# Side-chain swaps in a nanobody against Doc toxin

This site on the bacterial toxin Doc (Death on curing) posed a mixed chemical problem: its helices set oily side chains among carboxylates, beside a strand bearing basic residues and a tyrosine. A nanobody had to cover nonpolar surface while leaving charged groups paired or wet. All structures and changes in binding described here were predicted, not measured.

Doc sequence: MSGLFKIRYLSTAENDLDDIFDYILKDNPSAALSLLEKFDHSISQLALNPEIGVIPRDDRLKKLGYRMLIIDRYLVFYVVKTKTIQFRRVIHGARKYSFLL

Starting nanobody: ELQLVESGGGLVQAGGSLTVSCAASGRPFLILQMGWSRQAPGKERELVAGIDRGGVTKYADTVKGRFTISRDNAKNTLYLQMNSLKPEDTAMYYCAADSGVGGTFEFDYWGQGTQVTVSG

Predicted starting complex, target first:
């Protein structure tokens, strides 16, 4: 990667990704590859421009510095640190998420 | 939870060839970028080769043209084919992985290693 910011994952975000890809791989390996490509593309853009995600409306999340990026039907919650983008959760867009964060 | 188990190390004569393998389990292999690092006695660990999840490879200058990294996503296995081996290739070879993208290869997970010894 040639971007300015390093991507880091909290264990919760890693577990979220594992669950998502384990689920898709069981029934549709080509869909898993397609989703992976969408994630890689969006992450590359994020590494160059960390502030492209929207700020959540929830006041607690806003105060904690959260941003949210939509990739396919998933919400990627992250915080921007010095030279680092920290992924905190990856949640299906239909879920209520304020209590998960 | 991610487990990385290397195999295939051994003793080989200079000029010979050897393939080491790494079986990965506990996480979806597809989403990992992976690689091989090595550590010789008295030296620091160094990157040998990396492969991102799209299959793009990177090699240390000291092994370019002699070593080939590959991955088999269907078998959850990472390989390193080593040709034209030299005594200075003698080292413990570690399989490594991270969840990063773009070929930075700052590995978070490490196997126990497999010894490669090149004599002659």
């Amino acid at each position: 990667m040639s971007g300015l910011f390093k991507i880091r994952y909290l264990s919760t975000a890693e577990n979220d990704l594992d669950d998502i890809f384990d689920y898709i791989l069981k029934d549709n390996p080509s869909a898993a590859l397609s989703l992976l490509e969408k994630f890689d593309h969006s992450i590359s853009q994020l590494a160059l421009n960390p502030e492209i995600g929207v700020i959540p409306r929830d006041d607690r999340l806003k105060k904690l510095g959260y941003r949210m990026l939509i990739i396919d039907r998933y919400l990627v919650f992250y915080v921007v640190k010095t030279k680092t983008i920290q992924f905190r959760r990856v949640i299906h867009g239909a879920r209520k998420y304020s209590f998960l964060l | 939870e991610l487990q990385l188990v290397e195999s295939g190390g051994g003793l080989v004569q200079a000029g010979g060839s050897l393939t080491v393998s790494c079986a990965a389990s506990g996480r979806p292999f597809l989403i990992l970028q992976m690689g091989w690092s090595r550590q010789a006695p008295g030296k620091e660990r160094e990157l040998v080769a990396g492969i991102d999840r799209g299959g793009v490879t990177k090699y240390a200058d000291t092994v370019k043209g002699r070593f080939t990294i590959s991955r088999d996503n269907a078998k959850n296995t990472l390989y390193l084919q080593m040709n034209s081996l030299k005594p200075e290739d003698t080292a413990m070879y570690y399989c490594a992985a991270d969840s990063g993208v773009g070929g930075t290869f700052e590995f978070d997970y490490w196997g126990q290693g497999t010894q490669v010894t090149v004599s002659g």

Numbering runs sequentially along each chain, following no antibody scheme. Each candidate carried swaps in the incumbent, the best nanobody so far.

## 1. L30->I and V101->F

In CDR1, L30 lay against Doc L25, A32, L33 and L36; in CDR3, V101 grazed Doc D40 and I43. Predicted binding was essentially unchanged, and the starting design stayed. F101 packed against Doc Y9, L36, F39, D40 and I43, but I30 lost Doc A32, and binder P28 and S99 each lost an interaction. Gains and losses may have cancelled.

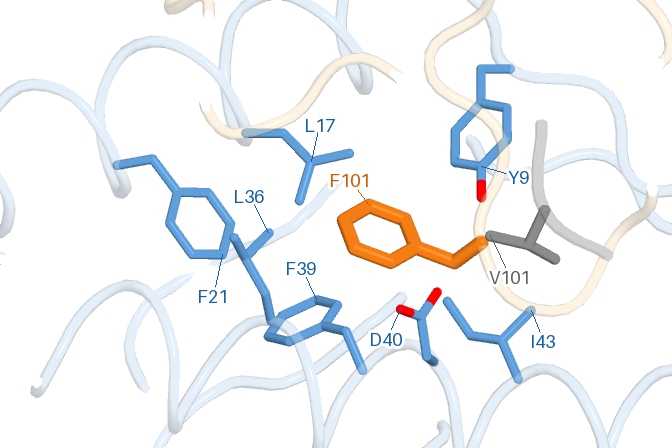
V101->F among Doc Y9, L36, F39 and I43, with the old side chain gray, the new orange and target residues blue. Dashes in these pictures mark polar contacts in a single prediction; the discussion ignores those that don't recur across predictions.

## 2. P28->H and R53->N

P28 in CDR1 rested on Doc D18, F21 and D22, while R53 in CDR2 touched Doc L36 and formed a salt bridge with D40. The candidate was dropped after a large predicted loss. No reliable pose emerged; losing proline's rigidity or arginine's charge could have been responsible.

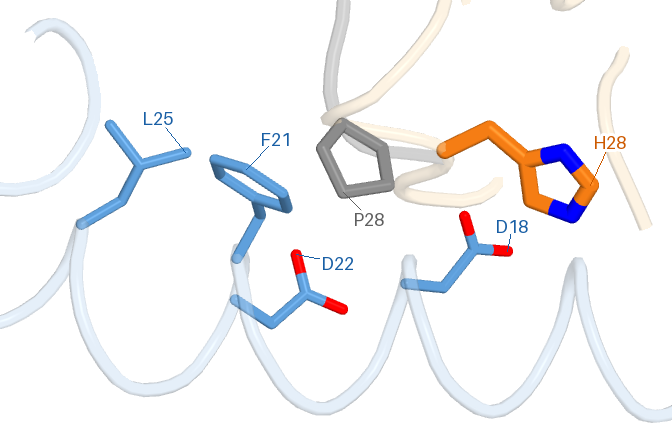
P28->H overlaid on the earlier pose, near Doc D18, F21 and D22.

## 3. R27->Q and P28->Q

R27 paired with Doc E14 and D18, next to P28 on Doc D18, F21 and D22. The calculation strongly disfavored these swaps. The geometry was uncertain, but glutamine offers neither a positive charge nor a backbone restraint, and either might have mattered.

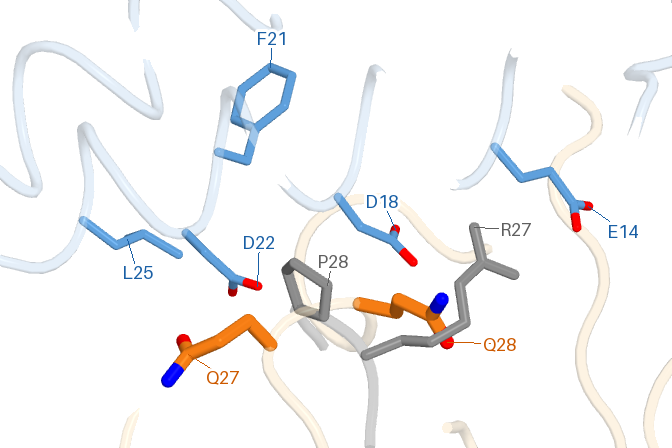
R27->Q and P28->Q overlaid on the earlier pose, near Doc E14, D18 and D22.

## 4. P28->V and G102->Y

P28 covered Doc D18, F21 and D22; G102 in CDR3 had no steady partner. The pair was predicted to weaken binding and was discarded. The nanobody shifted, putting V28 on Doc E14 and Y102 on Doc L4 and L48. Binder R27 moved its salt bridge from Doc D18 to D22, and binder L30 and R53 lost packing, apparently without enough compensation.

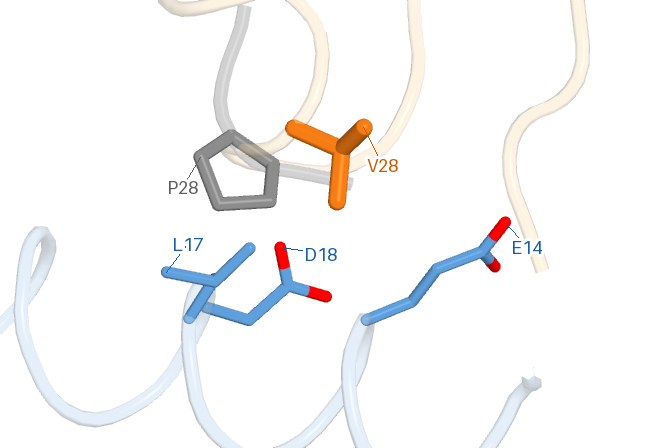
P28->V near Doc E14, L17 and D18, with the old binder overlaid on the new pose.

## 5. G100->L and G103->A

Neither CDR3 glycine held a lasting contact with Doc. Replacing them was predicted to destabilize the complex, so the incumbent remained. No dependable structure explained this, although glycine permits tight turns that the loop may have needed.

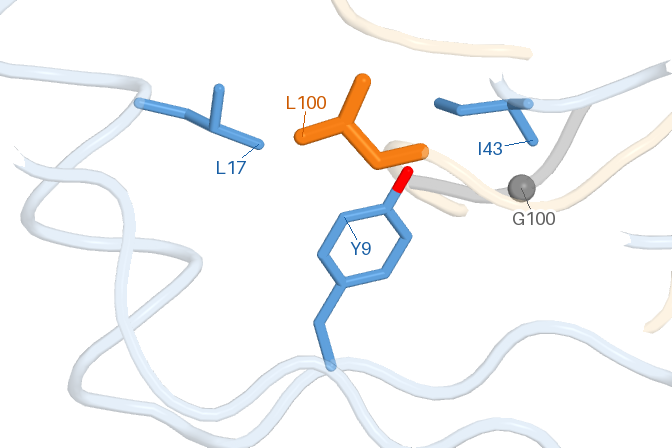
G100->L overlaid on the earlier pose, near Doc Y9, L17 and I43.

## 6. I31->F and G103->L

I31 in CDR1 sat against Doc F21 and L36, while G103 lacked a regular partner. A large predicted loss ruled the candidate out. It could not be placed reliably; the ring may have crowded the hydrophobic patch, or leucine may have distorted CDR3.

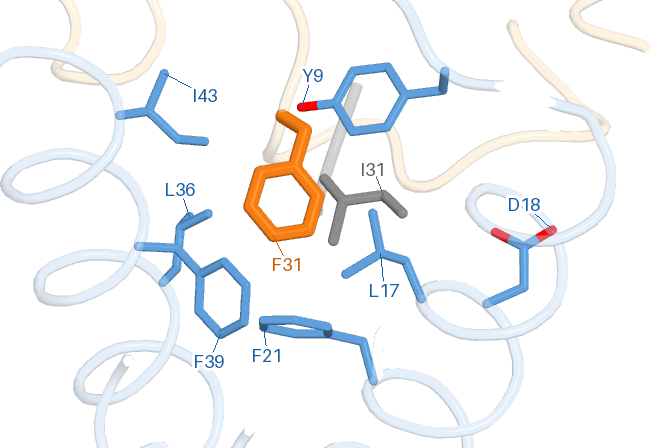
I31->F near Doc L17, F21 and L36.

## 7. I31->L and S99->N

I31 touched Doc F21 and L36, and S99 in CDR3 met Doc Y9 and hydrogen-bonded to E14. The calculation favored this candidate, which became the incumbent. L31 kept Doc F21 and exchanged L36 for L17, while N99 retained serine's partners. Leucine branches farther from the backbone and may have fitted better, but neither swap was tested alone.

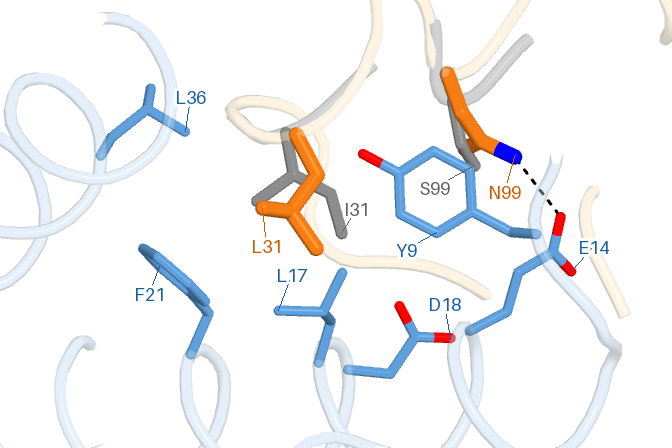
I31->L and S99->N with Doc Y9, E14, L17 and F21.

## 8. T104->D and E106->D

In CDR3, T104 had no stable contact and E106 formed a salt bridge with Doc K6. The calculation was indifferent, and neither swap was kept. D104 stayed unengaged and D106 preserved the bridge, suggesting that the flexible lysine could accommodate a shorter acid.

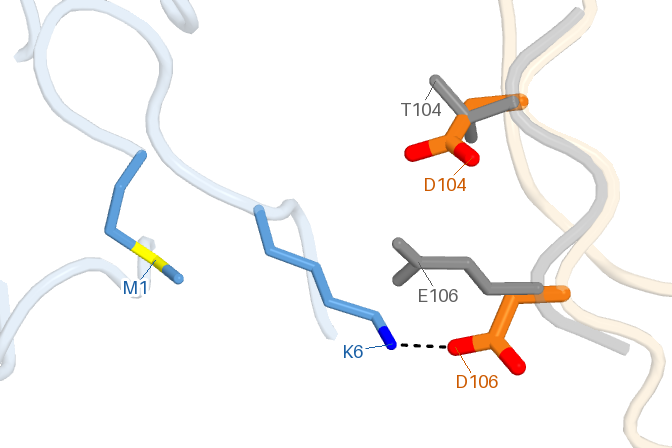
T104->D and E106->D with Doc M1 and K6.

## 9. R53->Y and N99->G

R53 engaged Doc L36 and D40, and N99 engaged Doc Y9 and E14. These swaps were predicted to weaken binding greatly and were rejected. No trustworthy pose resulted. Removing both a positive charge and a hydrogen-bonding side chain plausibly loosened two separate anchors.

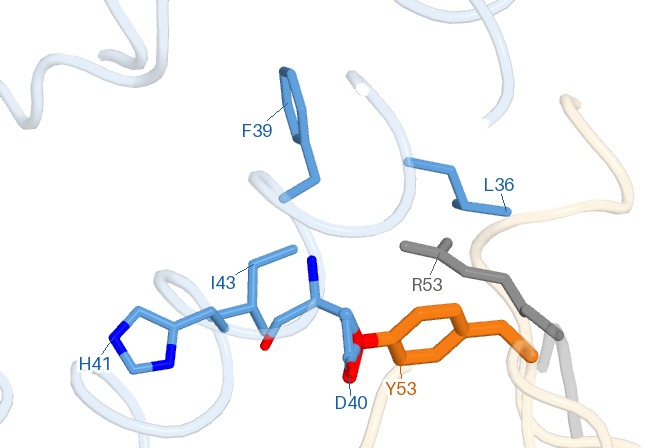
R53->Y near Doc L36, F39 and D40.

## 10. G54->L and N99->Y

G54 in CDR2 had no steady partner; N99 lay on Doc Y9 and hydrogen-bonded to E14. A predicted gain made this the new incumbent. L54 packed against Doc E37 and D40, and neighboring R53 added packing on D40. Y99 leaned on Doc Y9 and E14, with a backbone hydrogen bond to Y9 and another hydrogen bond to D18. The added coverage from both swaps probably outweighed binder P28 leaving Doc F21 and binder D108 approaching the like-charged Doc E14.

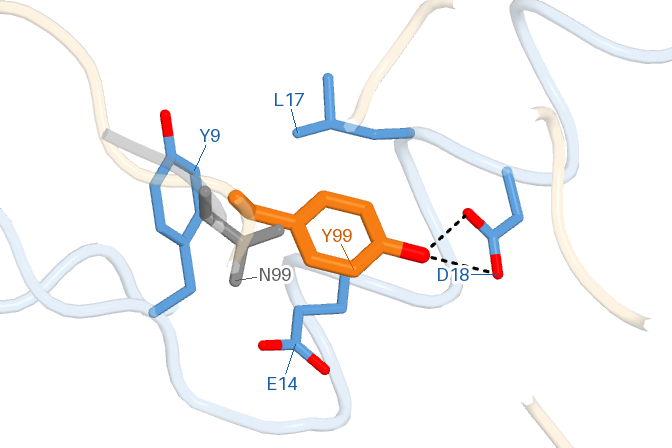
N99->Y with Doc Y9, E14, L17 and D18.

## 11. L54->S and E106->R

L54 covered Doc E37 and D40, while E106 paired with Doc K6. The candidate was strongly disfavored by the calculation. S54 held no contact, R106 bridged to Doc E14, and the pose shifted. Binder R53 and V101 lost packing on Doc D40, and binder D108 lost a salt bridge to Doc R8. The new ion pair apparently could not repay this disruption.

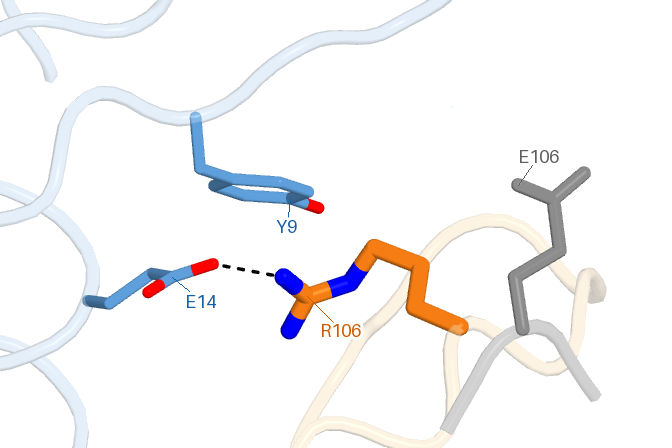
E106->R near Doc Y9 and E14, with the old binder overlaid on the new pose.

## 12. P28->A and D108->P

P28 touched Doc D18 and D22; D108 in CDR3 paired with Doc R8 but sat near E14. The swaps were predicted to destabilize the complex severely and were set aside. A28 kept Doc D18 and added a backbone hydrogen bond, but P108 had no partner, and binder R53, L54 and V101 all lost packing on Doc D40. Removing one proline and adding another may have reshaped the loops.

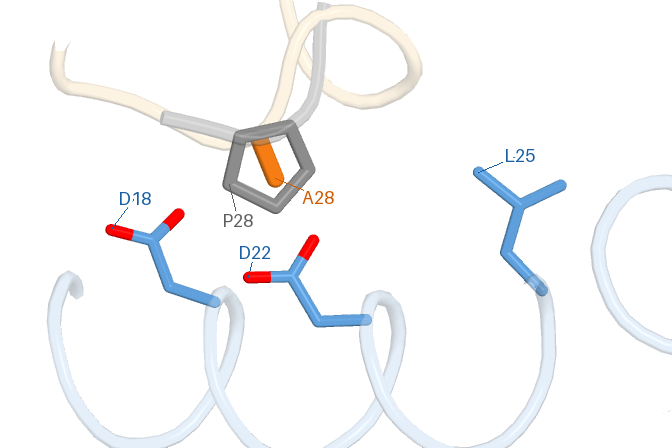
P28->A with Doc D18, D22 and L25.

## 13. L54->R and Y99->S

L54 rested on Doc E37 and D40, and Y99 spanned Doc Y9, E14 and D18. The predicted loss was large, leaving the incumbent in place. R54 only brushed Doc D40 despite its complementary charge, and S99 did not reach Doc D18. Other packing on Doc D40 and the bridge to R8 also vanished. Close fit seemed more useful here than extra charge.

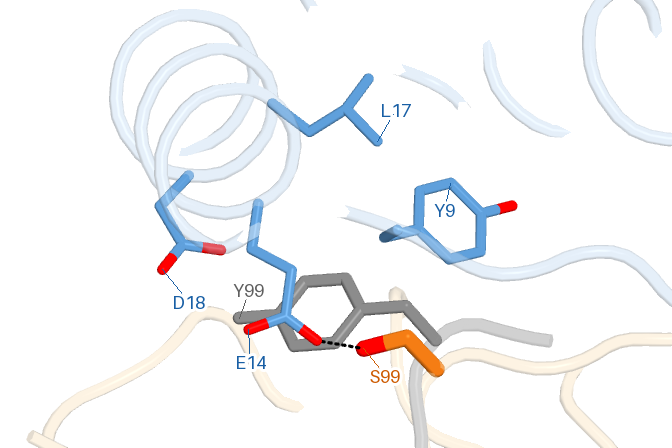
Y99->S with Doc Y9, E14 and D18.

## 14. D52->E and V56->A

Neither CDR2 residue touched Doc consistently. Together the swaps were predicted to strengthen binding, and both joined the incumbent. E52 and A56 also lacked steady partners, so the contacts did not explain the gain; an effect on loop shape was possible.

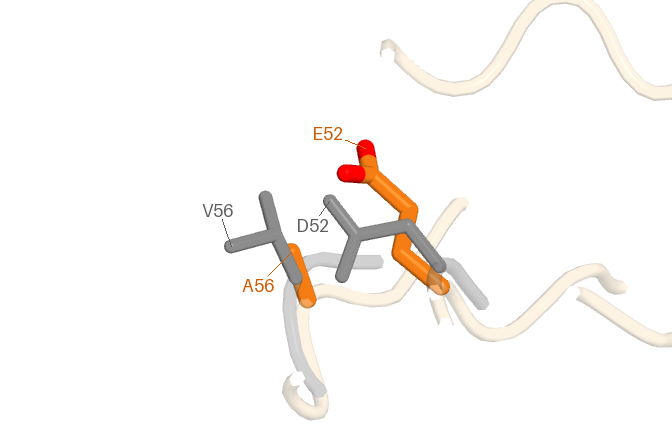
D52->E and V56->A, with no Doc residue close enough to draw.

## 15. R27->Y and Y109->K

R27 bridged Doc E14 and D18 and hydrogen-bonded to N15, while Y109 in CDR3 packed against and hydrogen-bonded to Doc E14. A large predicted loss excluded this candidate. Its placement was unresolved. As in candidate 3, removing arginine from the acidic cluster was a plausible cause, though the accompanying swap could have contributed.

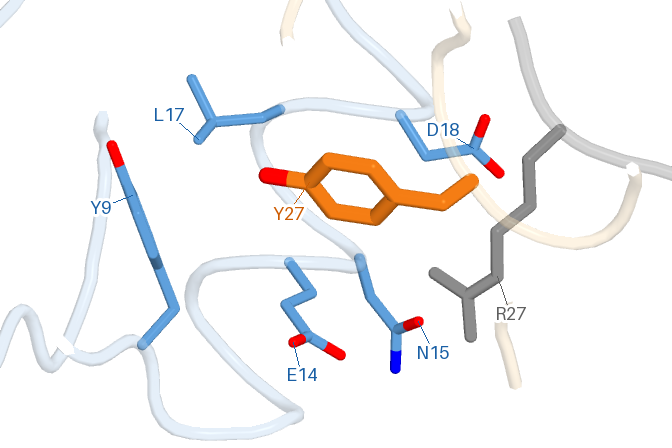
R27->Y near Doc E14, N15 and D18.

## 16. L30->I and E106->D

L30 lay on Doc F21, L25 and L36, and E106 paired with Doc K6. Predicted binding held about level, and the incumbent stayed. I30 lost Doc L36, while D106 kept the salt bridge and added a backbone hydrogen bond to Doc R8. Both conservative swaps appeared tolerable, consistent with candidates 1 and 8.

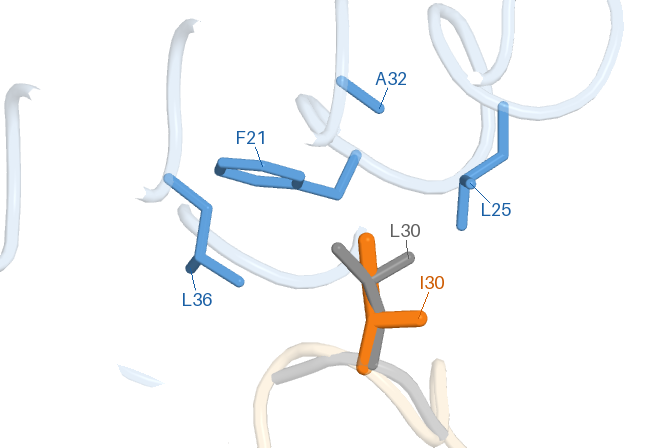
L30->I with Doc F21, L25, A32 and L36.

## What the predictions favored

Candidate 14 was the best design, with a large predicted gain over the start. Its net swaps were I31->L, D52->E, G54->L, V56->A and S99->Y.

Final nanobody: ELQLVESGGGLVQAGGSLTVSCAASGRPFLLLQMGWSRQAPGKERELVAGIERLGATKYADTVKGRFTISRDNAKNTLYLQMNSLKPEDTAMYYCAADYGVGGTFEFDYWGQGTQVTVSG

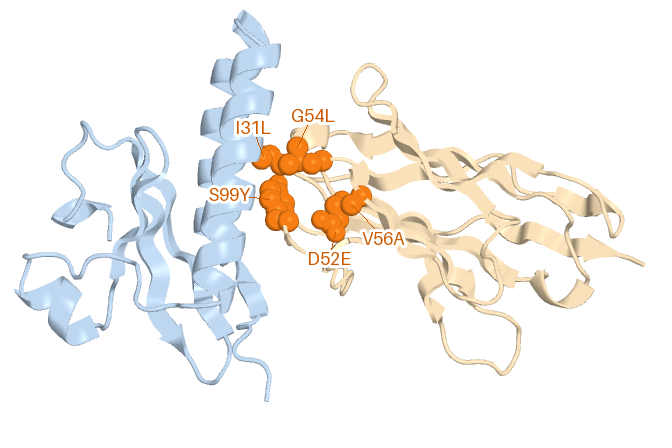
The final complex, with Doc pale blue, the nanobody pale orange and side chains differing from the start as orange spheres.

Because swaps came in pairs, single-position preferences remained inferences. For Doc's acidic E14 and D18, the predictions favored a cation and aromatic hydrogen-bond donors: binder R27, Y99 and Y109, supported by P28. Doc's hydrophobic L17, F21, L25 and L36 suited aliphatic binder residues, leucine or isoleucine at 30 and leucine at 31. Around Doc D40, binder R53 supplied charge while L54 and V101 supplied packing, and Doc K6 accepted either acid at binder 106.

The predictions argued against replacing binder R27, P28 or R53, reversing the charge at 106, or putting phenylalanine at 31 or proline at 108. They also favored keeping the CDR3 glycines, and keeping leucine at 54 together with tyrosine at 99.